A phenylalanine on one of the target's helices, with leucines and a tyrosine close by, offers a binder a nonpolar surface to rest against. The target is an ATP-binding protein from Chloroflexota, or possibly one domain of it.

Target sequence: MYITQTRVFPGRFDSLAAISEFVARAAEAAGLDACAVYGVRMAVDEACSNIIEHAYGGEGRGDIECTCVIAGDGLTVTLRDHGRPFDPASVPEPDLYTCLENRKVGGLGVYFIRQLMDEVHFEFTSDSGNVLTMVRHREGPS

Starting binder, a 64-residue miniprotein: NKEERNELKAKHLFKMFLRLMRDKKKVTREDFEEFLKFVRETFPDFDERIFELFEEEFERYLKR

In silico complex, binder last:
Amino acid sequence: MYITQTRVFPGRFDSLAAISEFVARAAEAAGLDACAVYGVRMAVDEACSNIIEHAYGGEGRGDIECTCVIAGDGLTVTLRDHGRPFDPASVPEPDLYTCLENRKVGGLGVYFIRQLMDEVHFEFTSDSGNVLTMVRHREGPS
Amino acid sequence: NKEERNELKAKHLFKMFLRLMRDKKKVTREDFEEFLKFVRETFPDFDERIFELFEEEFERYLKR
Repeated sequence: MYITQTRVFPGRFDSLAAISEFVARAAEAAGLDACAVYGVRMAVDEACSNIIEHAYGGEGRGDIECTCVIAGDGLTVTLRDHGRPFDPASVPEPDLYTCLENRKVGGLGVYFIRQLMDEVHFEFTSDSGNVLTMVRHREGPS
Repeated sequence: NKEERNELKAKHLFKMFLRLMRDKKKVTREDFEEFLKFVRETFPDFDERIFELFEEEFERYLKR
């Protein structure tokens, strides 16, 4: 059984508290423990800050659509924006030090998001805009 | 070099910390200790120097 919840927020820094609350509730409903809920909040906060600062280039330039899929095995958070395309090729996982040296503004943010979430996927299409999908699995069995 | 990379990680962690605390009128040491505990548990492979630099960032914040 999946529960899907979607809300749209203004691309402004004062939206981050509401977004954080929305994803925290979804994470709790997905059965994530407090540590995992905290991690999801951090990753989403960082991702939304990247959208505002880099995809939109400032506050009030567009919206952030946040979708939470609550499933038995965890939480999937998807963030969609219509800002400038994000280049997923610039964020390979294999070499942290190369990634830090070659990163544009916000590169450490993506590094931290990848460390906080079990799966991280970046996509861009002309129809859907930028789509960031983050998965945090419920902690393992007993 | 390694020290510069550790400094960047520590400064970024502190930026994330302050953003997470944005609605607090005053950020307390308890807030910092909770966040630090989380970061240590989440990033057990981080060079200990990163955590030292992170704490130094907080101490500088308290002084301003």

All structures and outcomes here are computed by prediction, and none is measured.

That phenylalanine is the target's Phe112. The site extends past its Met42 and Tyr38 to an acidic pair, Asp45 and Glu46, and the binder meets it with its first two helices and the loops that follow them. Each round edits the best design so far, called the baseline.

## Round 1: Lys9

Due to the edit of Lys9 to Leu, in the binder's first helix, the predicted interaction is reinforced. The lysine only grazes the target's Leu108, Tyr111 and Phe112, whereas the leucine settles against Leu96, Leu108 and Phe112. A nonpolar side chain probably suits this greasy patch better than a charged one. Although binder Phe43 loses touch with target Leu116, Leu9 enters the baseline.

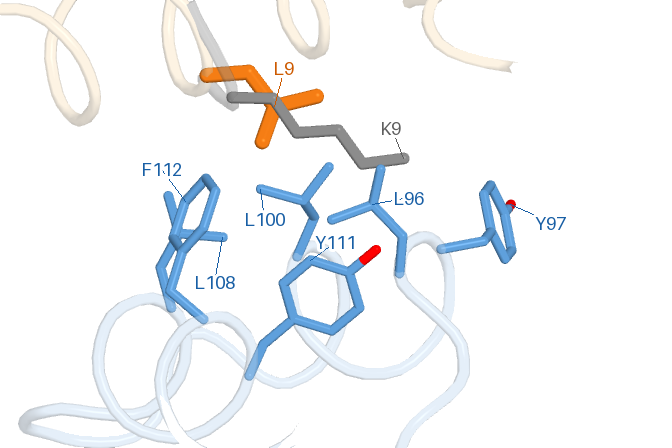
Lys9 to Leu near target Leu96, Leu108 and Phe112, with the old side chain gray, the new one orange and target residues blue. These views use one predicted model apiece and draw its polar contacts as dashes; a bond that most other predictions lack is treated as absent in the text.

## Round 2: Arg5, Leu20 and Phe38

Arg5 to Glu, Leu20 to Tyr and Phe38 to Met together bring a large predicted gain in complex formation. In the first helix, Glu5 keeps the arginine's contact with target Leu100 but not Tyr97. Tyr20 lies against the target's Tyr38, Arg41 and Met42, as the leucine did, and adds a hydrogen bond to Arg41. In the second helix, Met38 retains target Tyr38, Gly39 and Leu116 while giving up Cys35 and Met42. No edit can be credited separately, and all three are carried forward.

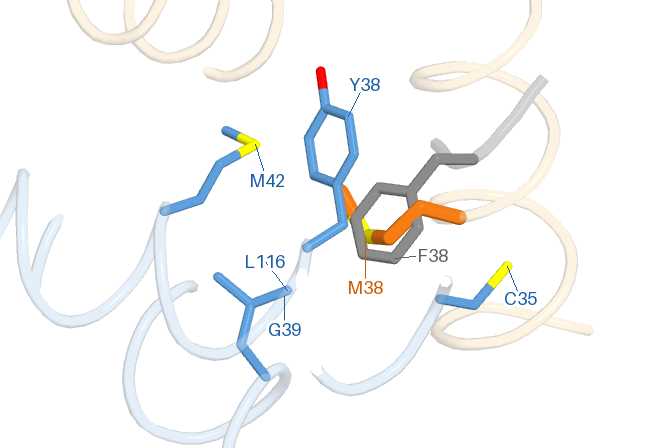
Phe38 to Met beside target Cys35, Tyr38, Gly39, Met42 and Leu116.

## Round 3: Phe17

There is reason to expect that Phe17 to Ile, in the first helix, makes binding much weaker. The phenylalanine just brushes the target's Tyr38 and Met42, and the isoleucine has no lasting contact. Binder His12 and Lys37 also slip from target Gly109 and Cys35. So small a direct role hardly explains the loss, and the ring may instead support the binder's own packing. Phe17 stays.

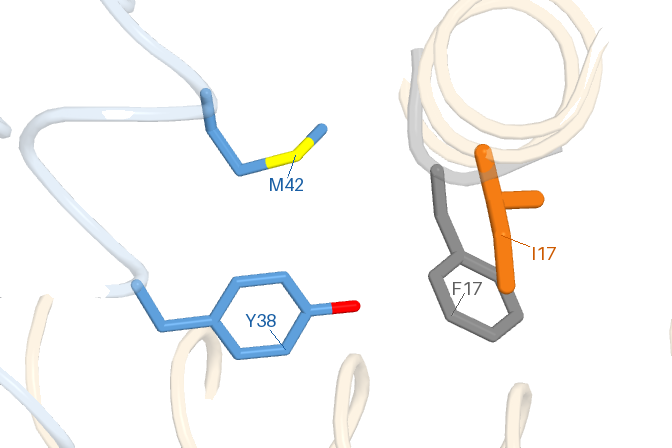
Phe17 to Ile near target Tyr38 and Met42.

## Round 4: Asp23

With Asp23 to Gln, in the loop after the first helix, the binder is predicted to grip the target much worse. Glutamine rests on target Ala17, which the aspartate scarcely reaches, but the neighboring binder Arg22 loses its salt bridge to target Asp45. That lost charge pair may outweigh the new contact. The baseline keeps Asp23.

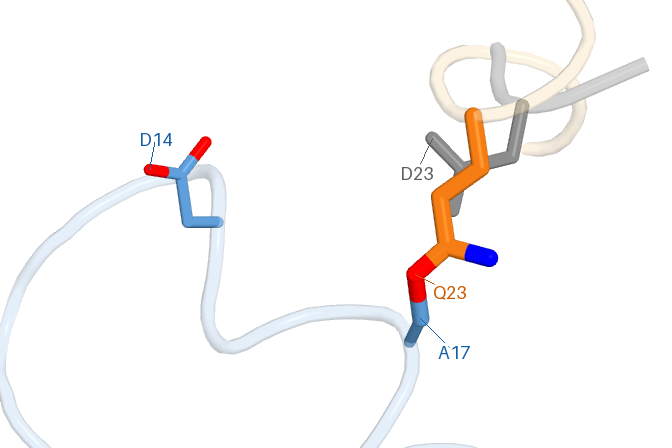
Asp23 to Gln near target Asp14 and Ala17.

## Round 5: His12, Leu13 and Phe43

Due to His12 to Tyr, Leu13 to Tyr and Phe43 to Tyr, the modelled interaction is severely undermined. In the baseline all three binder residues touch target Phe112, and His12 also hydrogen-bonds to the backbone of target Gly109. The edited binder has no reliable placement, so its contacts cannot be read. Larger side chains may crowd Phe112, but the blame cannot be divided, and all three edits are dropped.

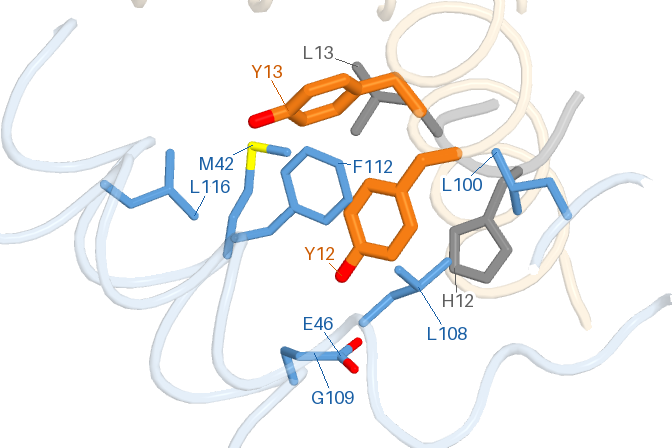
His12 to Tyr and Leu13 to Tyr near target Glu46, Leu108, Gly109 and Phe112.

## Round 6: Phe35

For Phe35 to Gln, in the second helix, the computed consequence is a gain in complex formation. The phenylalanine leans on target Met42, while the glutamine hydrogen-bonds to target Tyr38. The pose also shifts, bringing binder Val39 against Tyr38, Leu9 against Tyr111 and Arg22 against Ala17, and taking binder Tyr20 away from Met42. An amide seems a good partner for the target's tyrosine, though the shift may contribute too. Gln35 joins the baseline.

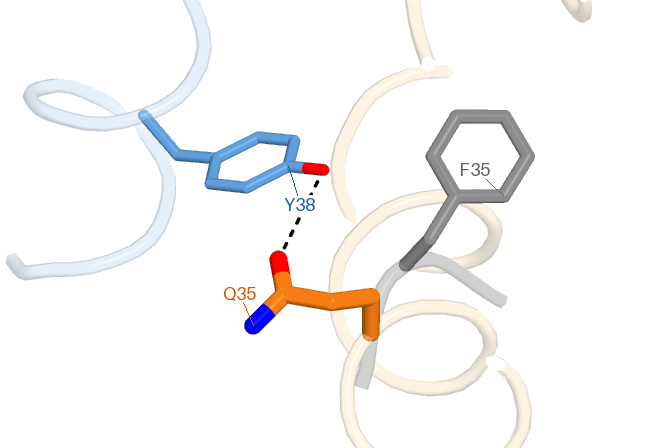
Phe35 to Gln beside target Tyr38, with the old binder laid onto the new pose.

## Round 7: Gln35

Gln35 to Tyr is expected to make binding much weaker. The new ring lies against target Tyr38, but the hydrogen bond is gone. Binder Val39 loses Tyr38 as well, and binder Met38 loses target Cys35. Since both phenylalanine and tyrosine fare worse than glutamine, the position appears to prefer a slimmer polar side chain. Gln35 is retained.

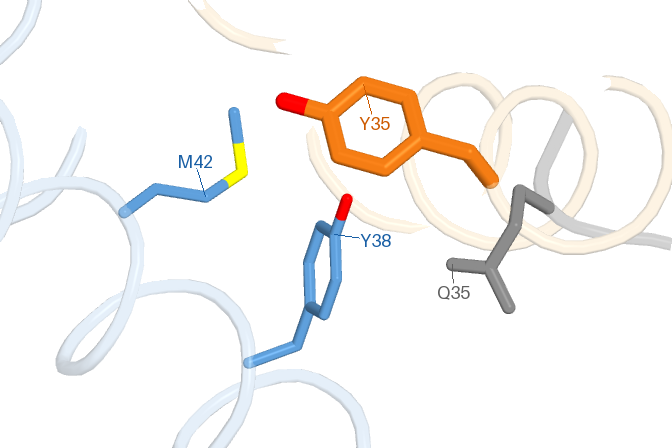
Gln35 to Tyr near target Tyr38 and Met42.

## Round 8: Asp47

With Asp47 to His, in the loop after the second helix, the predicted grip is about the same. Neither side chain holds a contact with the target, which probably explains the indifference. Elsewhere, binder Arg22 comes near the like charge of target Arg41, and binder Arg19 stops resting on target Ser49, without evident cost. Asp47 stays.

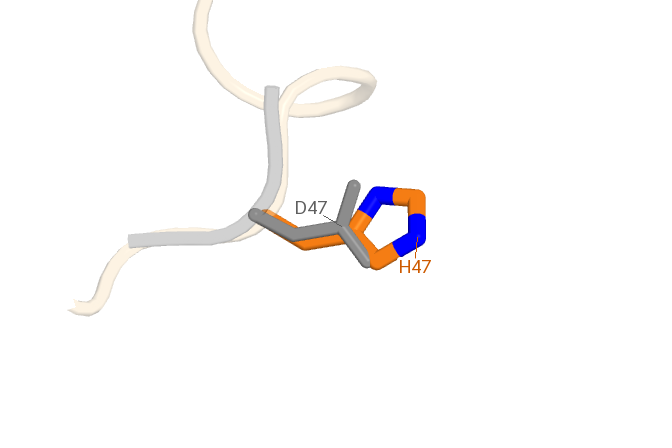
Asp47 to His, with no target residue close enough to draw.

## Round 9: Glu4, Glu5 and Phe43

Due to Glu4 to Gln, Glu5 to Gln and Phe43 to Tyr, the predicted interaction is greatly undermined. Gln4 loses a faint contact with target Arg103, and Gln5 still touches target Leu100. Tyr43 meets the same target residues as the phenylalanine: Phe112, Gln115 and Leu116. These contacts say little about the cause, which could be the removal of negative charge or a hydroxyl in nonpolar surroundings. None of the edits is kept.

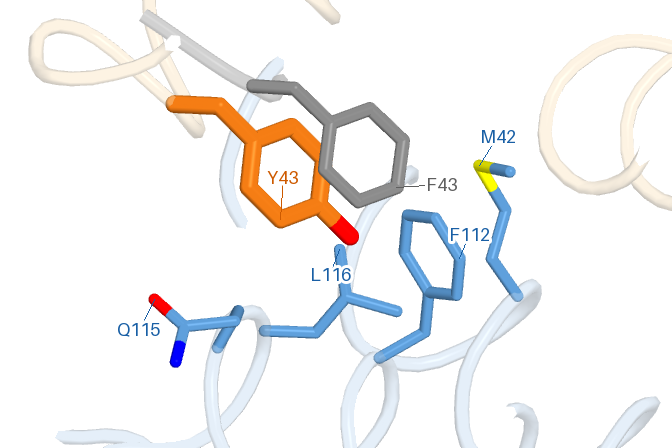
Phe43 to Tyr among target Met42, Phe112, Gln115 and Leu116.

## Round 10: Leu8, Leu9 and Val39

Leu8 to Thr, Leu9 to Val and Val39 to Tyr together cause a large computed loss in complex formation. Thr8 stays on target Leu100. Val9 touches target Leu96 and Leu100 but no longer reaches Tyr111 or Phe112, and Tyr39 meets target Met42 in place of Tyr38. New contacts between the binder's N-terminal end and target Tyr97 do not compensate. The shorter reach at position 9 is a plausible cause, though it is not isolated. The baseline stands.

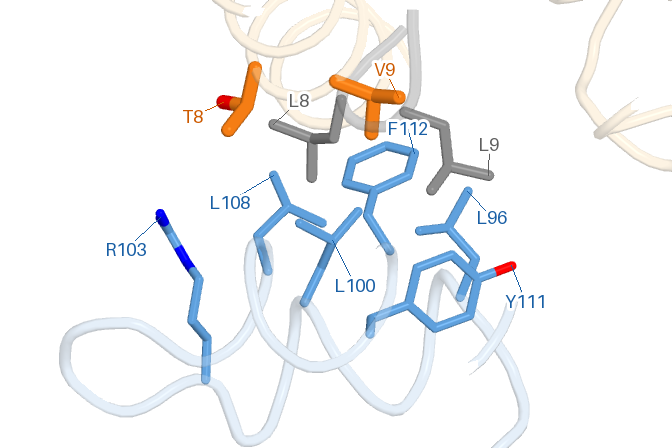
Leu8 to Thr and Leu9 to Val near target Leu96, Leu100, Tyr111 and Phe112.

## Round 11: Arg22

There is reason to expect that Arg22 to Ile makes binding much weaker. From its loop, the arginine lies along the target's Leu16 and Ala17 and forms a salt bridge with Asp45. Isoleucine, short and uncharged, keeps none of this. The position apparently needs reach, positive charge or both, and Arg22 stays.

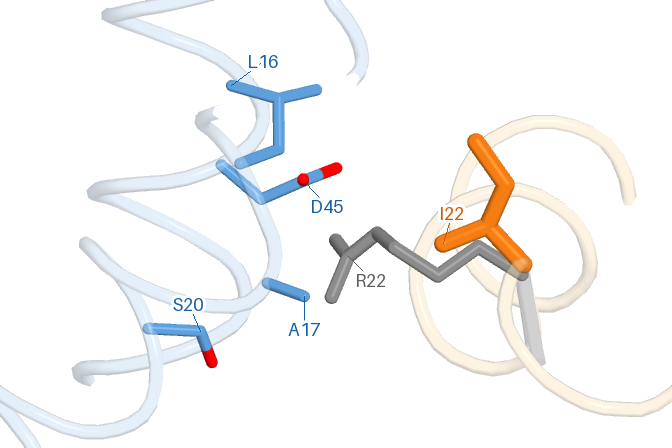
Arg22 to Ile near target Leu16, Ala17, Ser20 and Asp45.

## Round 12: Asp23

With Asp23 to Gln, now made in the baseline containing Gln35, the modelled grip is about the same. Neither residue settles on the target, and binder Arg22 keeps its salt bridge. The contrast with round 4 suggests that the earlier loss depended on that pose and its disturbed salt bridge, more than on glutamine itself. Asp23 remains.

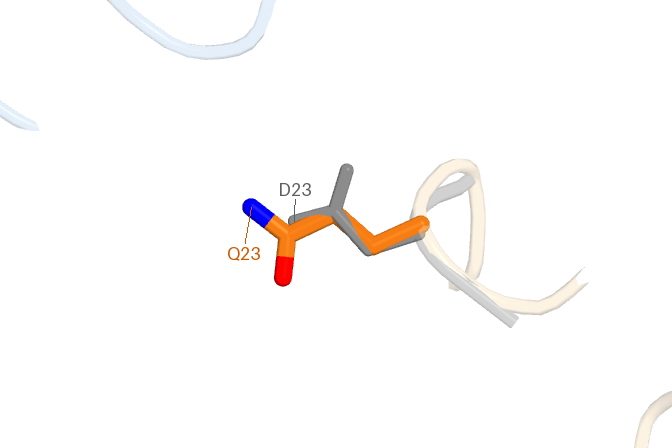
Asp23 to Gln, with no target residue within drawing range.

## Round 13: Val27

Val27 to Leu leaves the predicted interaction undisturbed. This loop position makes no lasting contact with the target in either form, so a slightly larger nonpolar side chain seems to have nothing to engage. The baseline keeps Val27.

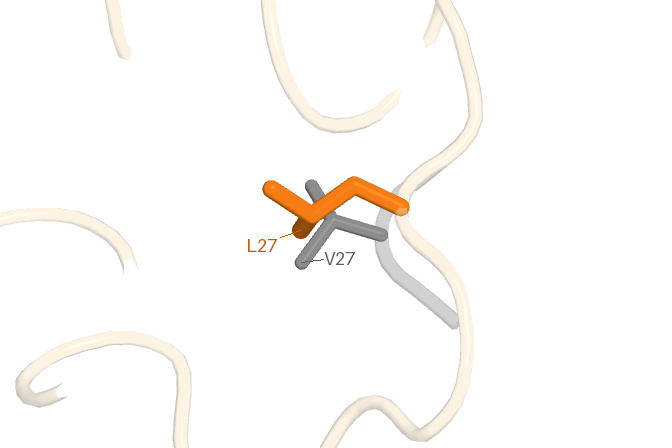
Val27 to Leu, with no target residue near enough to show.

## Round 14: Leu13

The computed consequence of Leu13 to His, in the first helix, is a large loss in complex formation. Leucine presses against target Phe112, and with histidine the binder finds no dependable position. A polar ring probably fits poorly against this nonpolar surface. This edit alone is enough to unsettle the complex, so the tyrosine here may have contributed in round 5. Leu13 stays.

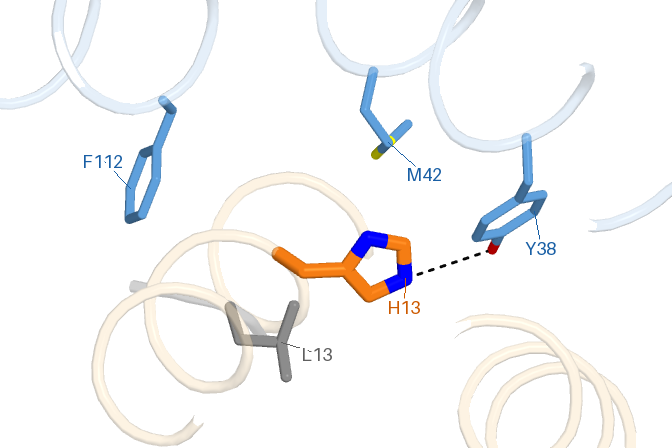
Leu13 to His near target Tyr38, Met42 and Phe112.

## Round 15: Leu62

Leu62 to Glu, in the third helix, is expected to make binding neither stronger nor weaker. Both side chains stay clear of the target, which is probably why even a new charge is tolerated. Binder Glu5 picks up a contact with target Leu96 to no evident benefit, and Leu62 is retained.

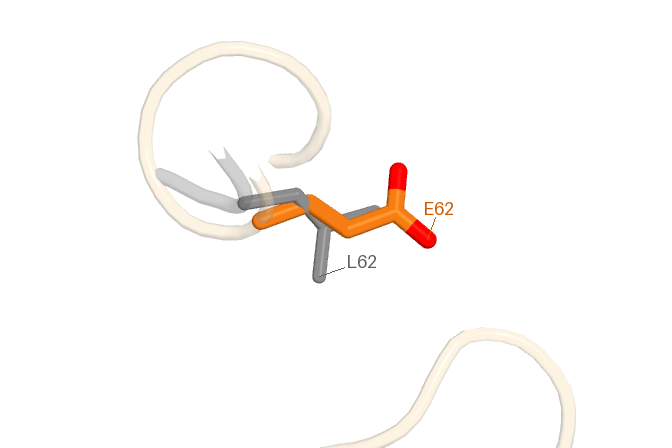
Leu62 to Glu, with no target residue close enough to appear.

## Round 16: Glu41

With Glu41 to Lys, in the second helix, the binder is predicted to grip about as well as before. Lysine rests on target Cys35, which the glutamate only skims, while binder Arg19 stops resting on target Ser49. Charge seems to matter little at this edge of the interface. Glu41 stays.

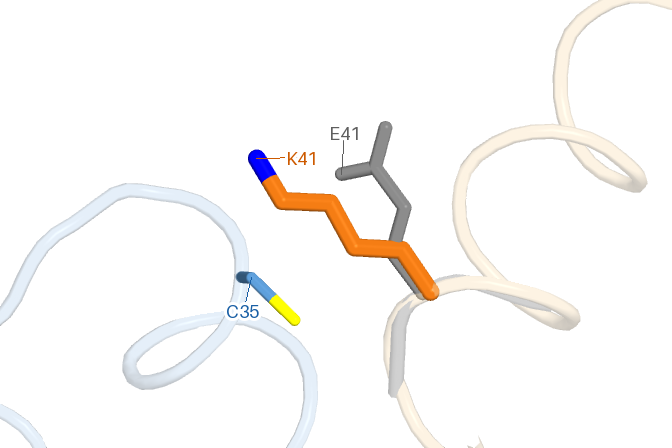
Glu41 to Lys beside target Cys35.

## Round 17: Glu41

Glu41 to Gln leaves the modelled interaction undisturbed. Like the glutamate, glutamine makes only glancing contact with target Cys35. Negative, positive and neutral side chains all fare alike here, suggesting that the position contributes little. The baseline is unchanged.

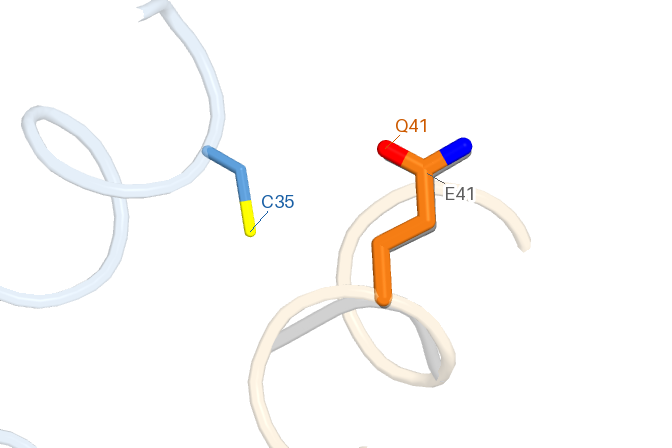
Glu41 to Gln beside target Cys35.

## Round 18: Glu5, Arg22 and Phe46

Glu5 to His, Arg22 to Asp and Phe46 to Tyr together bring a large predicted loss in complex formation. His5 adds target Tyr97 to its contact with Leu100. Asp22 loses all the arginine's contacts and has the same charge as the former partner, target Asp45. In the loop after the second helix, Tyr46 keeps target Phe112 but loses Tyr111 and Gln115. Round 11 makes position 22 the likeliest cause, though the other edits may contribute. All three are dropped.

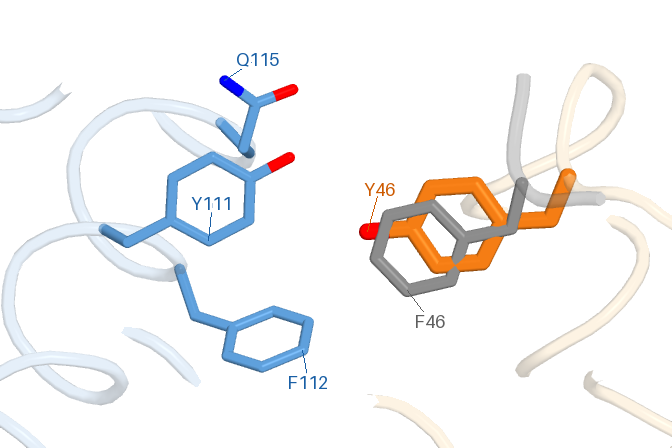
Phe46 to Tyr near target Tyr111, Phe112 and Gln115.

## Round 19: Leu13

There is reason to expect that Leu13 to Glu makes binding much weaker. The leucine's contact with target Phe112 gives way to a complex with no trustworthy arrangement. Burying a carboxylate against an aromatic ring is probably costly, and every replacement tried here is more polar than leucine. Leu13 is retained.

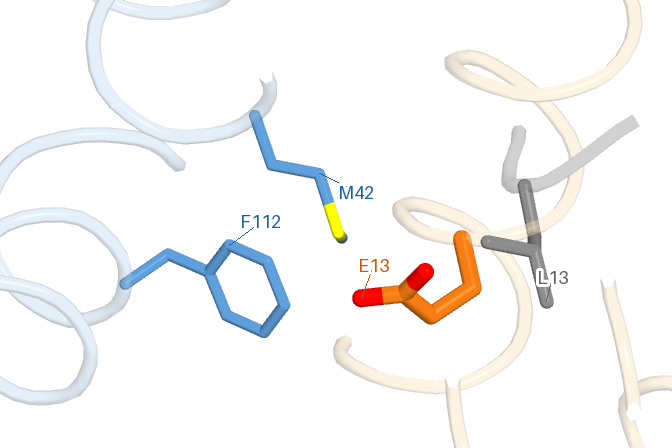
Leu13 to Glu near target Met42 and Phe112.

## The resulting design

The best design is the baseline set in round 6, carrying Arg5 to Glu, Lys9 to Leu, Leu20 to Tyr, Phe35 to Gln and Phe38 to Met. Its interface is modelled with confidence, and it is predicted to bind far better than the starting binder.

Final sequence: NKEEENELLAKHLFKMFLRYMRDKKKVTREDFEEQLKMVRETFPDFDERIFELFEEEFERYLKR

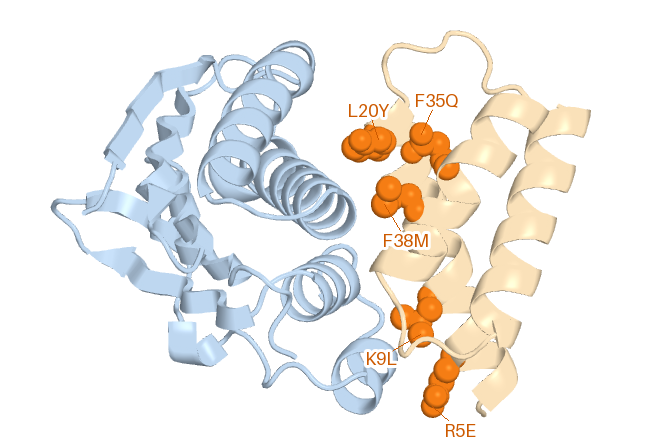
The whole final complex, with the target pale blue, the binder pale orange and side chains that differ from the start as orange spheres.

## What the target wants

The predictions favor nonpolar cover for target Phe112 and its neighbors, led by leucines at binder positions 9 and 13. Binder His12, Met16, Phe43 and Phe46 complete that cover, although none is tested alone. Around target Tyr38, they favor a hydrogen-bonding glutamine at binder position 35, alongside Tyr20 and Met38, whose separate contributions are unknown. At the acidic pair, they favor a long, positive side chain at binder position 22 to meet target Asp45, while the untested binder Arg19 pairs with target Glu46.

On the binder, the predictions argue against polar or charged residues at position 13, lysine at 9, aromatic rings at 35, and isoleucine or aspartate at 22. Phe17 is best kept despite its slight contact. Tyrosine at 43 is suspect, though it appears only with other edits, and position 23 is sensitive in one background but not another. Positions 27, 41, 47 and 62 accept the edits tried with no predicted gain or loss.